# Minibinder swaps against streptothricin acetyltransferase

The target is streptothricin acetyltransferase.

Target sequence: MQIRKGLNTDLVRLECCDFSFTISHIAREPFIHCDLHIEAVAEPWIKTYELDIQTLENHCVNPDAIFLVAETDDGEIAGFITASIGWNKFISVDYIAVERTKRRTGAAQKLMAAAHVWARSVNAPGLRLETQNVNVSACLFYRHYGFTLGGYDRYLYNALPEKDEVALFWYYMLV

Starting binder: MSDEKKTYRVEKPGSISKITIQNGTLKQELTRFYSDGTSATATKTRPASSLSRFDGVEEVPEEEVEELKEEYAKN

The predicted pose of the binder on its target:
């Protein structure tokens, strides 16, 4: 498995990937430190974050952003990460996803490690990201990687279909 | 009786997928038309049951998908 720069020709291949995941557990309040109060849901469901191809195209040419692809030895796409320099100087991990059939291969770890290297190269104070309390597998990944839960927001999604979800803000401090 | 080949189309803004199902296998051929006038195609093979993951699936003759790609390329 190799991490490489994403190219415009990768965009159509990413559109063919299945980045959906099953919500079978959720994290509940209180959100204190890195302690997650995880509960199973009665009826699991599938969640997908839509790919924004226009934004990915822009990441290919933006010097304040990165777009990286995880590729297997036989040339299949395993996943991708996008990150950018945020308004607060943190590196925002904008999107990290692993193809459903390539999970548990270490792809997410390698993608995040590459973004981590980039964050150091631009002297960022750290990395940050936003996820939802229903994405427990991602939350566990961030905690295992060394992120700390810096805060949460019950209202961020109130005008969206995700209005019952809570935003969780994870931080990895470099300084 | 062997499985008959069935062809479907799926359209999204700026992209077309040709989906063929035969012998329990789904093959997706996705073409993306970029803003600079270029295009790219990727293929993916999945179980036939994966058809349910696509929205807006229409069964069509295979030649209709190729004609549609030609129309997208002209814009």

Every complex described here is a computer model, and every binding outcome is a prediction drawn from those models rather than a measurement.

## Ser15 to Tyr, Thr31 to Val

This mutant has tyrosine in place of the binder's Ser15, which grazes target Glu15 from strand 2, and valine in place of Thr31, which makes no lasting contact from strand 3. Predicted affinity falls sharply against the starting design, which remains the baseline. No reliable pose emerges. Tyrosine may be too bulky beside Glu15, though either swap could be responsible.

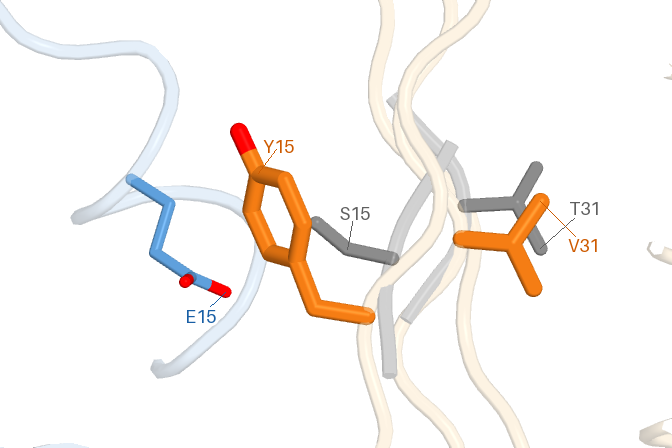
Tyrosine replacing Ser15 and valine replacing Thr31, with old side chains gray, new ones orange and target Glu15 blue. Throughout, dashed lines are the polar contacts of just the one model drawn; some don't hold up in repeat predictions, and the text doesn't count them.

## Arg32 to Glu

Glutamate goes in place of Arg32, a strand 3 residue that forms a salt bridge with target Glu15 and rests against target Val12 and Ile53. The predicted effect is strongly negative, so arginine stays. The binder cannot be placed with confidence, probably because an attraction to Glu15 becomes a repulsion.

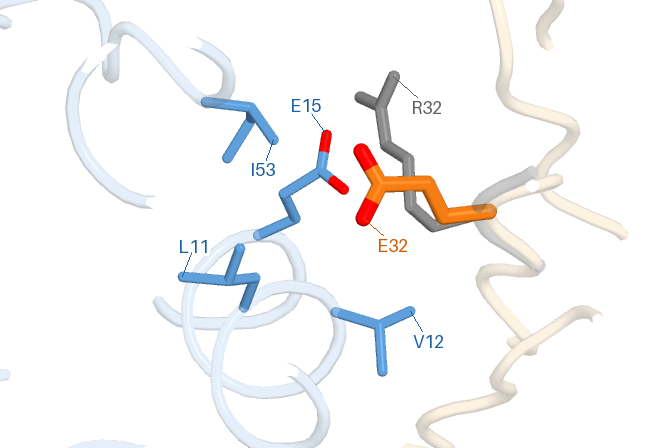
Glutamate replacing Arg32, overlaid on the baseline pose, with target Val12, Glu15 and Ile53.

## Gln28 to Arg, Arg53 to His

The binder takes arginine in place of Gln28, which brushes target Cys16 from strand 3, and histidine in place of Arg53, which forms a salt bridge with target Asp18 from helix 1. Predicted affinity rises, and both swaps enter the baseline.

Arg28 lies against target Cys16 and hydrogen-bonds to the backbone of target Glu15. His53 hydrogen-bonds to Asp18, nestles against target Asp18, Ile46 and Arg100, and makes a backbone hydrogen bond with target Thr48. Binder Ser15 also gains a hydrogen bond to Glu15. Arginine's reach and histidine's compact polar ring may both contribute.

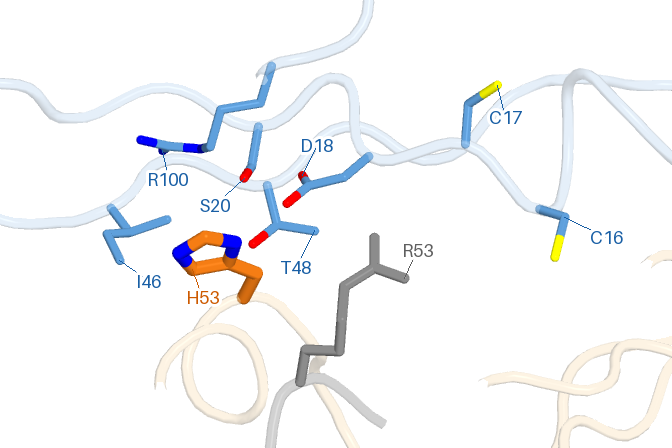
Histidine replacing Arg53, with target Asp18, Ile46, Thr48 and Arg100.

## Ala40 to Asp

On strand 4, aspartate goes in place of Ala40, which sits against target Val12. The predicted effect is positive, and Asp40 is carried forward. It keeps the Val12 contact, while binder Asp55 now touches and hydrogen-bonds to target Thr48. The benefit may be indirect, since the local contact does not explain it.

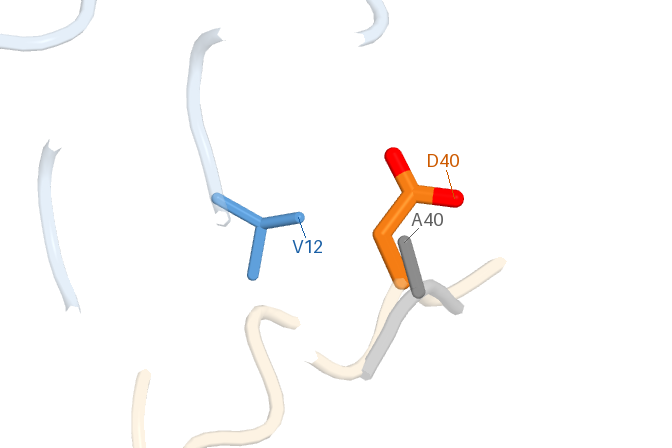
Aspartate replacing Ala40 beside target Val12.

## Tyr34 to Glu, Asp40 to Asn

This mutant puts glutamate in place of Tyr34, now only skimming target Glu57 from strand 3, and asparagine in place of Asp40, which touches target Val12. Predicted affinity falls, and neither swap is kept. Asn40 still meets Val12, but Glu34 brings negative charge close to Glu57, and binder Asp55 lets go of target Thr48. Repulsion is a plausible cause, although Asn40 may share the blame.

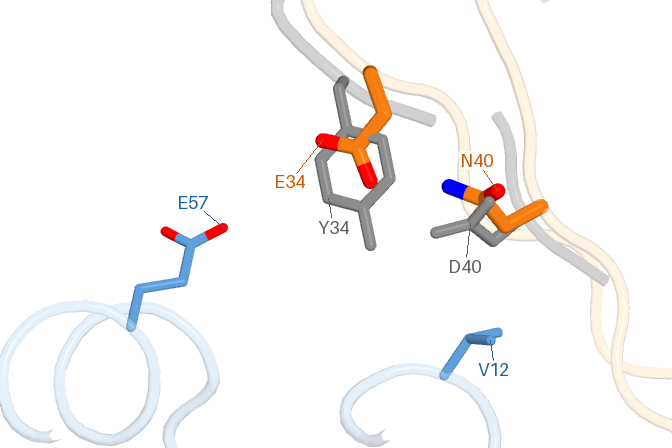
Asparagine replacing Asp40 and glutamate replacing Tyr34, with target Val12 and Glu57.

## Ser15 to Tyr, Arg28 to Ser, Arg46 to Ser

Tyrosine goes in place of Ser15, which hydrogen-bonds to target Glu15, and serine in place of both Arg28 and strand 4's Arg46. Both arginines hydrogen-bond to the target backbone at Cys16, and Arg28 also at Glu15. Arg46 additionally touches target Asp18 and forms a salt bridge with target Glu99.

Predicted affinity falls steeply, leaving the baseline unchanged. There is no dependable pose. Serine is probably too short for the arginines' bonds, and Tyr15 may again crowd the interface.

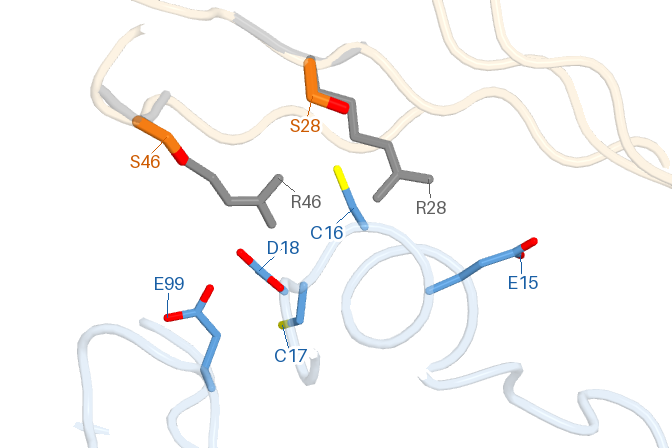
Serines replacing Arg28 and Arg46, overlaid on the baseline pose, with target Glu15, Cys16, Asp18 and Glu99.

## Arg28 to Ala, Arg46 to Asp

Alanine in place of Arg28 and aspartate in place of Arg46 change the same two partners of the target's Cys16 backbone. With a strongly negative predicted effect, both swaps are dropped. The complex is again uncertain, this time with Ser15 intact. Both new side chains likely lack the reach, and Asp46 could repel target Asp18 and Glu99.

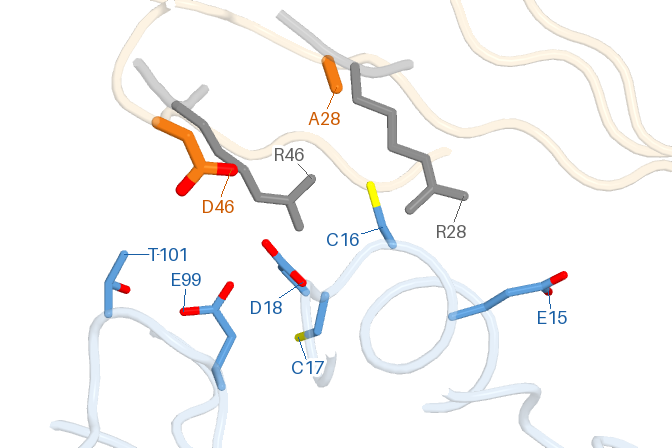
Alanine replacing Arg28 and aspartate replacing Arg46, overlaid on the baseline pose, with target Cys16, Asp18 and Glu99.

## Ser52 to Glu, His53 to Asp, Val57 to Pro

Helix 1 takes glutamate in place of Ser52, which grazes target Ile46, and aspartate in place of His53, which contacts target Asp18, Ile46 and Arg100. Proline goes in place of Val57, a loop residue without steady contact. Predicted affinity falls, and the baseline holds.

Glu52 and Pro57 make no lasting contact, while Asp53 sits near Asp18 and probably repels it. Binder Arg46 moves its salt bridge from target Glu99 to Asp18, and binder Arg28 and Asp55 lose hydrogen bonds.

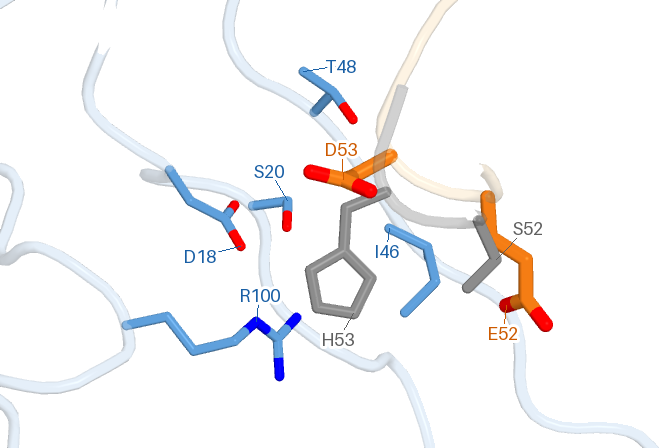
Aspartate replacing His53 and glutamate replacing Ser52, with target Asp18, Ile46 and Arg100.

## Ile21 to Glu, Thr25 to Ile, Lys44 to Leu

This mutant has glutamate in place of Ile21 on strand 2, isoleucine in place of Thr25 on strand 3 and leucine in place of Lys44 on strand 4. Only Lys44 reaches the target, lightly touching its Cys16, Cys17, Ile77 and Glu99. Predicted affinity rises, making this the baseline.

Leu44 settles against both cysteines, while Glu21 and Ile25 make no steady contact. Binder Arg46 gains a hydrogen bond to target Thr101, though it also nears the positive target Lys102. Leucine's hydrophobic fit is the likeliest explanation, but it is not tested alone.

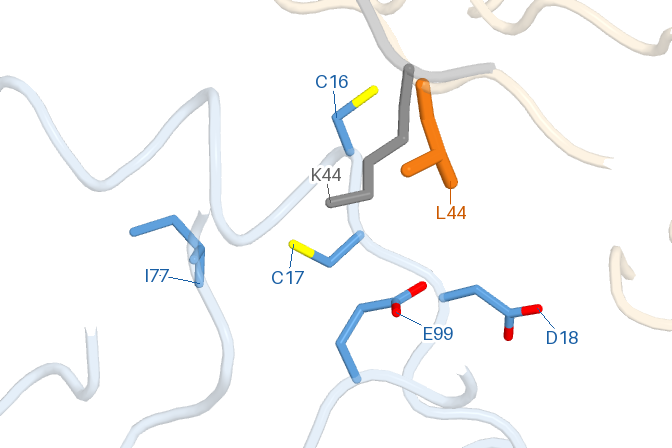
Leucine replacing Lys44, with target Cys16, Cys17, Ile77 and Glu99.

## Leu30 to Val, Thr41 to Ile, His53 to Ala

Valine goes in place of Leu30, which rests on target Glu15 and Cys16 from strand 3, and isoleucine in place of Thr41, which skims target Val12 from strand 4. Alanine goes in place of His53, now hydrogen-bonded to target Asp18 and Arg100. Predicted affinity falls a long way, and none is kept.

The binder shifts position. Val30 keeps leucine's partners and adds Val12, which Ile41 still only skims. Ala53 makes just a backbone hydrogen bond with target Thr48. Losing histidine's bonds probably contributes, as may binder Arg28's lost bond to Cys16.

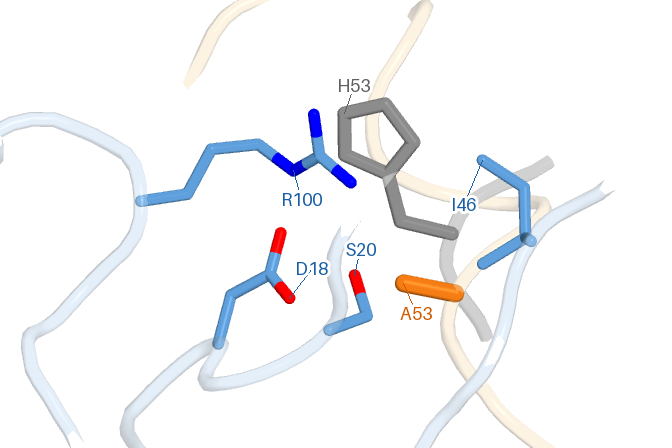
Alanine replacing His53, with target Asp18, Ile46 and Arg100.

## Ala42 to Gly, Leu44 to Lys, His53 to Asp

Glycine goes in place of Ala42, a strand 4 residue tucked against target Val12, Arg13 and Cys16. With it come lysine in place of Leu44, which covers target Cys16 and Cys17, and aspartate in place of His53, the partner of target Asp18 and Arg100. The predicted effect is large and negative, so the baseline stands. No convincing pose appears, perhaps because lost nonpolar contact compounds repulsion from Asp18.

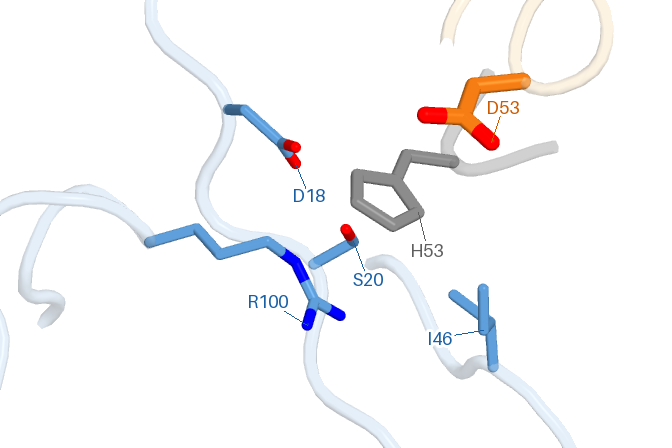
Aspartate replacing His53, with target Asp18, Ser20 and Arg100.

## Arg32 to His, His53 to Glu

The binder takes histidine in place of Arg32, which pairs with target Glu15 and touches target Val12, and glutamate in place of His53, which bonds to target Asp18 and Arg100. Predicted affinity falls sharply, and both swaps are discarded.

His32 hydrogen-bonds to Glu15 and touches target Ile53, Glu53 lies near Asp18, and binder Arg46 loses its bond to target Thr101. Giving up a salt bridge while bringing two acids together likely explains the drop.

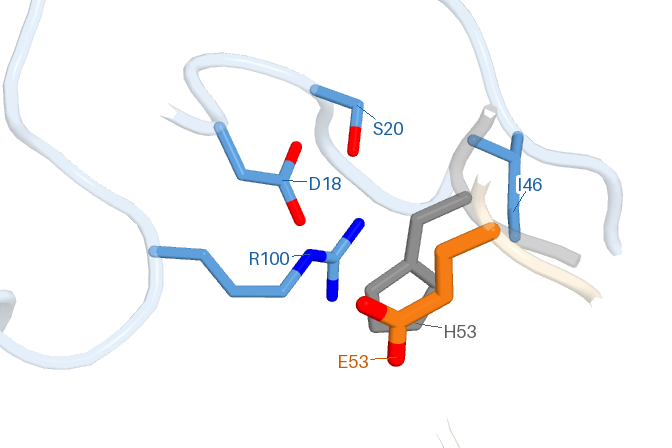
Glutamate replacing His53, with target Asp18, Ile46 and Arg100.

## Ser52 to Glu, Glu64 to Val

This mutant combines glutamate in place of Ser52, which brushes target Ile46, with valine in place of Glu64, a helix 2 residue without steady contact. The predicted effect is strongly negative, and the baseline is retained. No trustworthy pose is available to explain it. One possibility is that this part of helix 1, facing target Asp18, tolerates negative charge poorly.

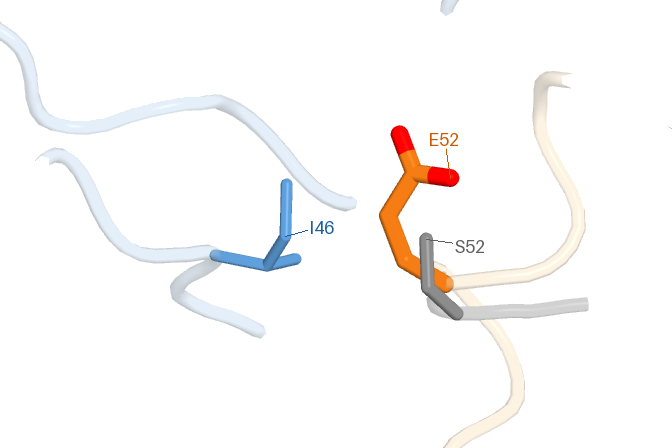
Glutamate replacing Ser52, overlaid on the baseline pose, with target Ile46.

## Gly14 to Val

Valine goes in place of Gly14, a binder loop residue with no lasting target contact. Predicted affinity falls steeply, so glycine stays. The model finds no settled pose, and lost contacts cannot account for that. The loop may need backbone angles that glycine allows and branched valine resists.

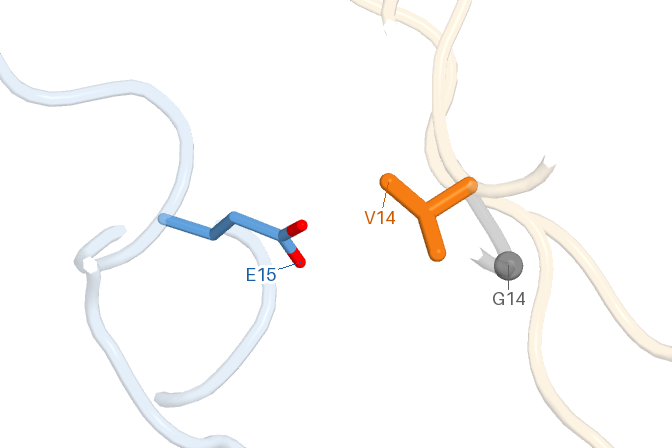
Valine replacing Gly14, overlaid on the baseline pose, with target Glu15.

## Asp40 to Ala, Glu64 to Val

Alanine goes in place of Asp40, which touches target Val12, and valine in place of Glu64, which has no steady partner on the target. The predicted effect is positive, and both swaps join the baseline.

Ala40 still touches Val12, Val64 makes no lasting contact, and binder Lys12 parts from target Glu50, none of which explains the gain. Aspartate was favored over alanine earlier, so either Val64 helps here or the preference at position 40 depends on context.

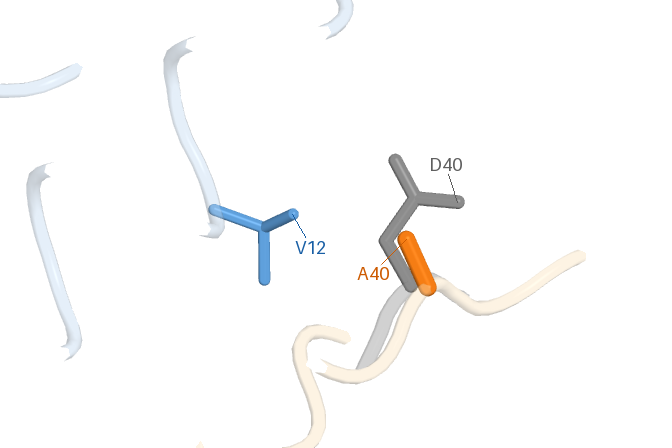
Alanine replacing Asp40 beside target Val12.

## Arg28 to Ala, Arg32 to Pro, Leu44 to Ile

This mutant has alanine in place of Arg28, proline in place of Arg32 and isoleucine in place of Leu44. The old residues respectively hydrogen-bond to the target's Cys16 backbone, pair with its Glu15, and cover its Cys16 and Cys17. Predicted affinity falls heavily, and all three are rejected. No reliable complex forms in the model. Both arginines' bonds are presumably lost, and proline may disrupt strand 3.

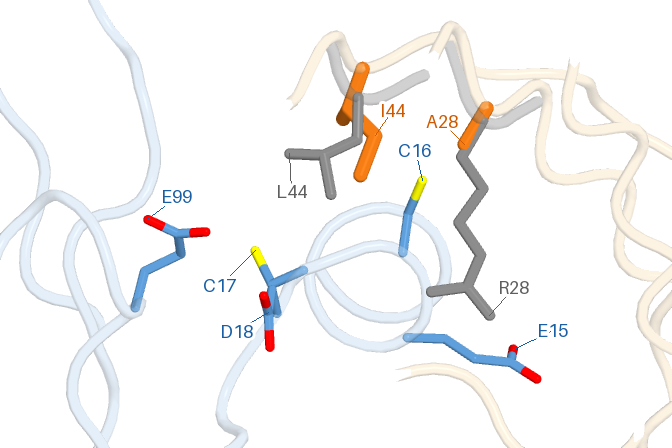
Isoleucine replacing Leu44 and alanine replacing Arg28, overlaid on the baseline pose, with target Glu15, Cys16 and Cys17.

## The final design and what the predictions favor

The best design overall: MSDEKKTYRVEKPGSISKITEQNGILKRELTRFYSDGTSATATLTRPASSLSHFDGVEEVPEEVVEELKEEYAKN

It differs from the start by Glu21, Ile25, Arg28, Leu44, His53 and Val64. Its predicted affinity is far higher, and its interface is modelled with confidence.

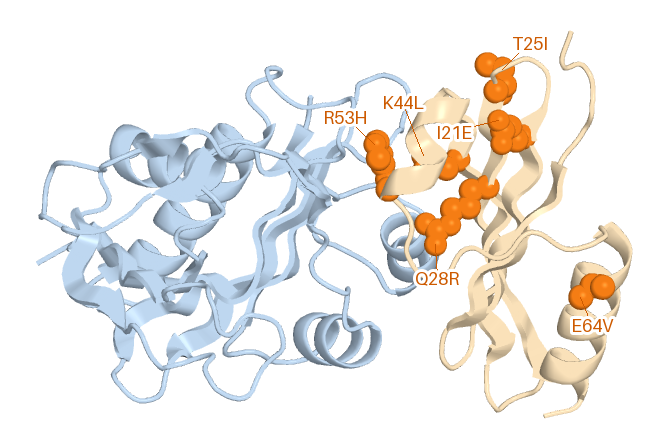
The final complex, with the target pale blue, the binder pale orange and side chains that differ from the start as orange spheres.

The predictions favor nonpolar side chains over the target stretch from Val12 to Cys17: leucine at binder positions 30 and 44, and alanine at 42. Position 40 accommodates alanine or aspartate.

Around that patch, they favor polar partners with enough reach. Binder Arg32 and Ser15 engage target Glu15, binder Arg28 holds the backbone of target Cys16, and binder Arg46 meets target Glu99 and Thr101. At position 53, histidine bridges target Asp18 and Arg100.

The predictions argue against acids at binder positions 32, 34, 46, 52 and 53, short replacements for the interface arginines, tyrosine at 15, proline at 32 and valine at 14. Of these, only Glu32 and Val14 are tested alone, so the rest are inferences from combined swaps.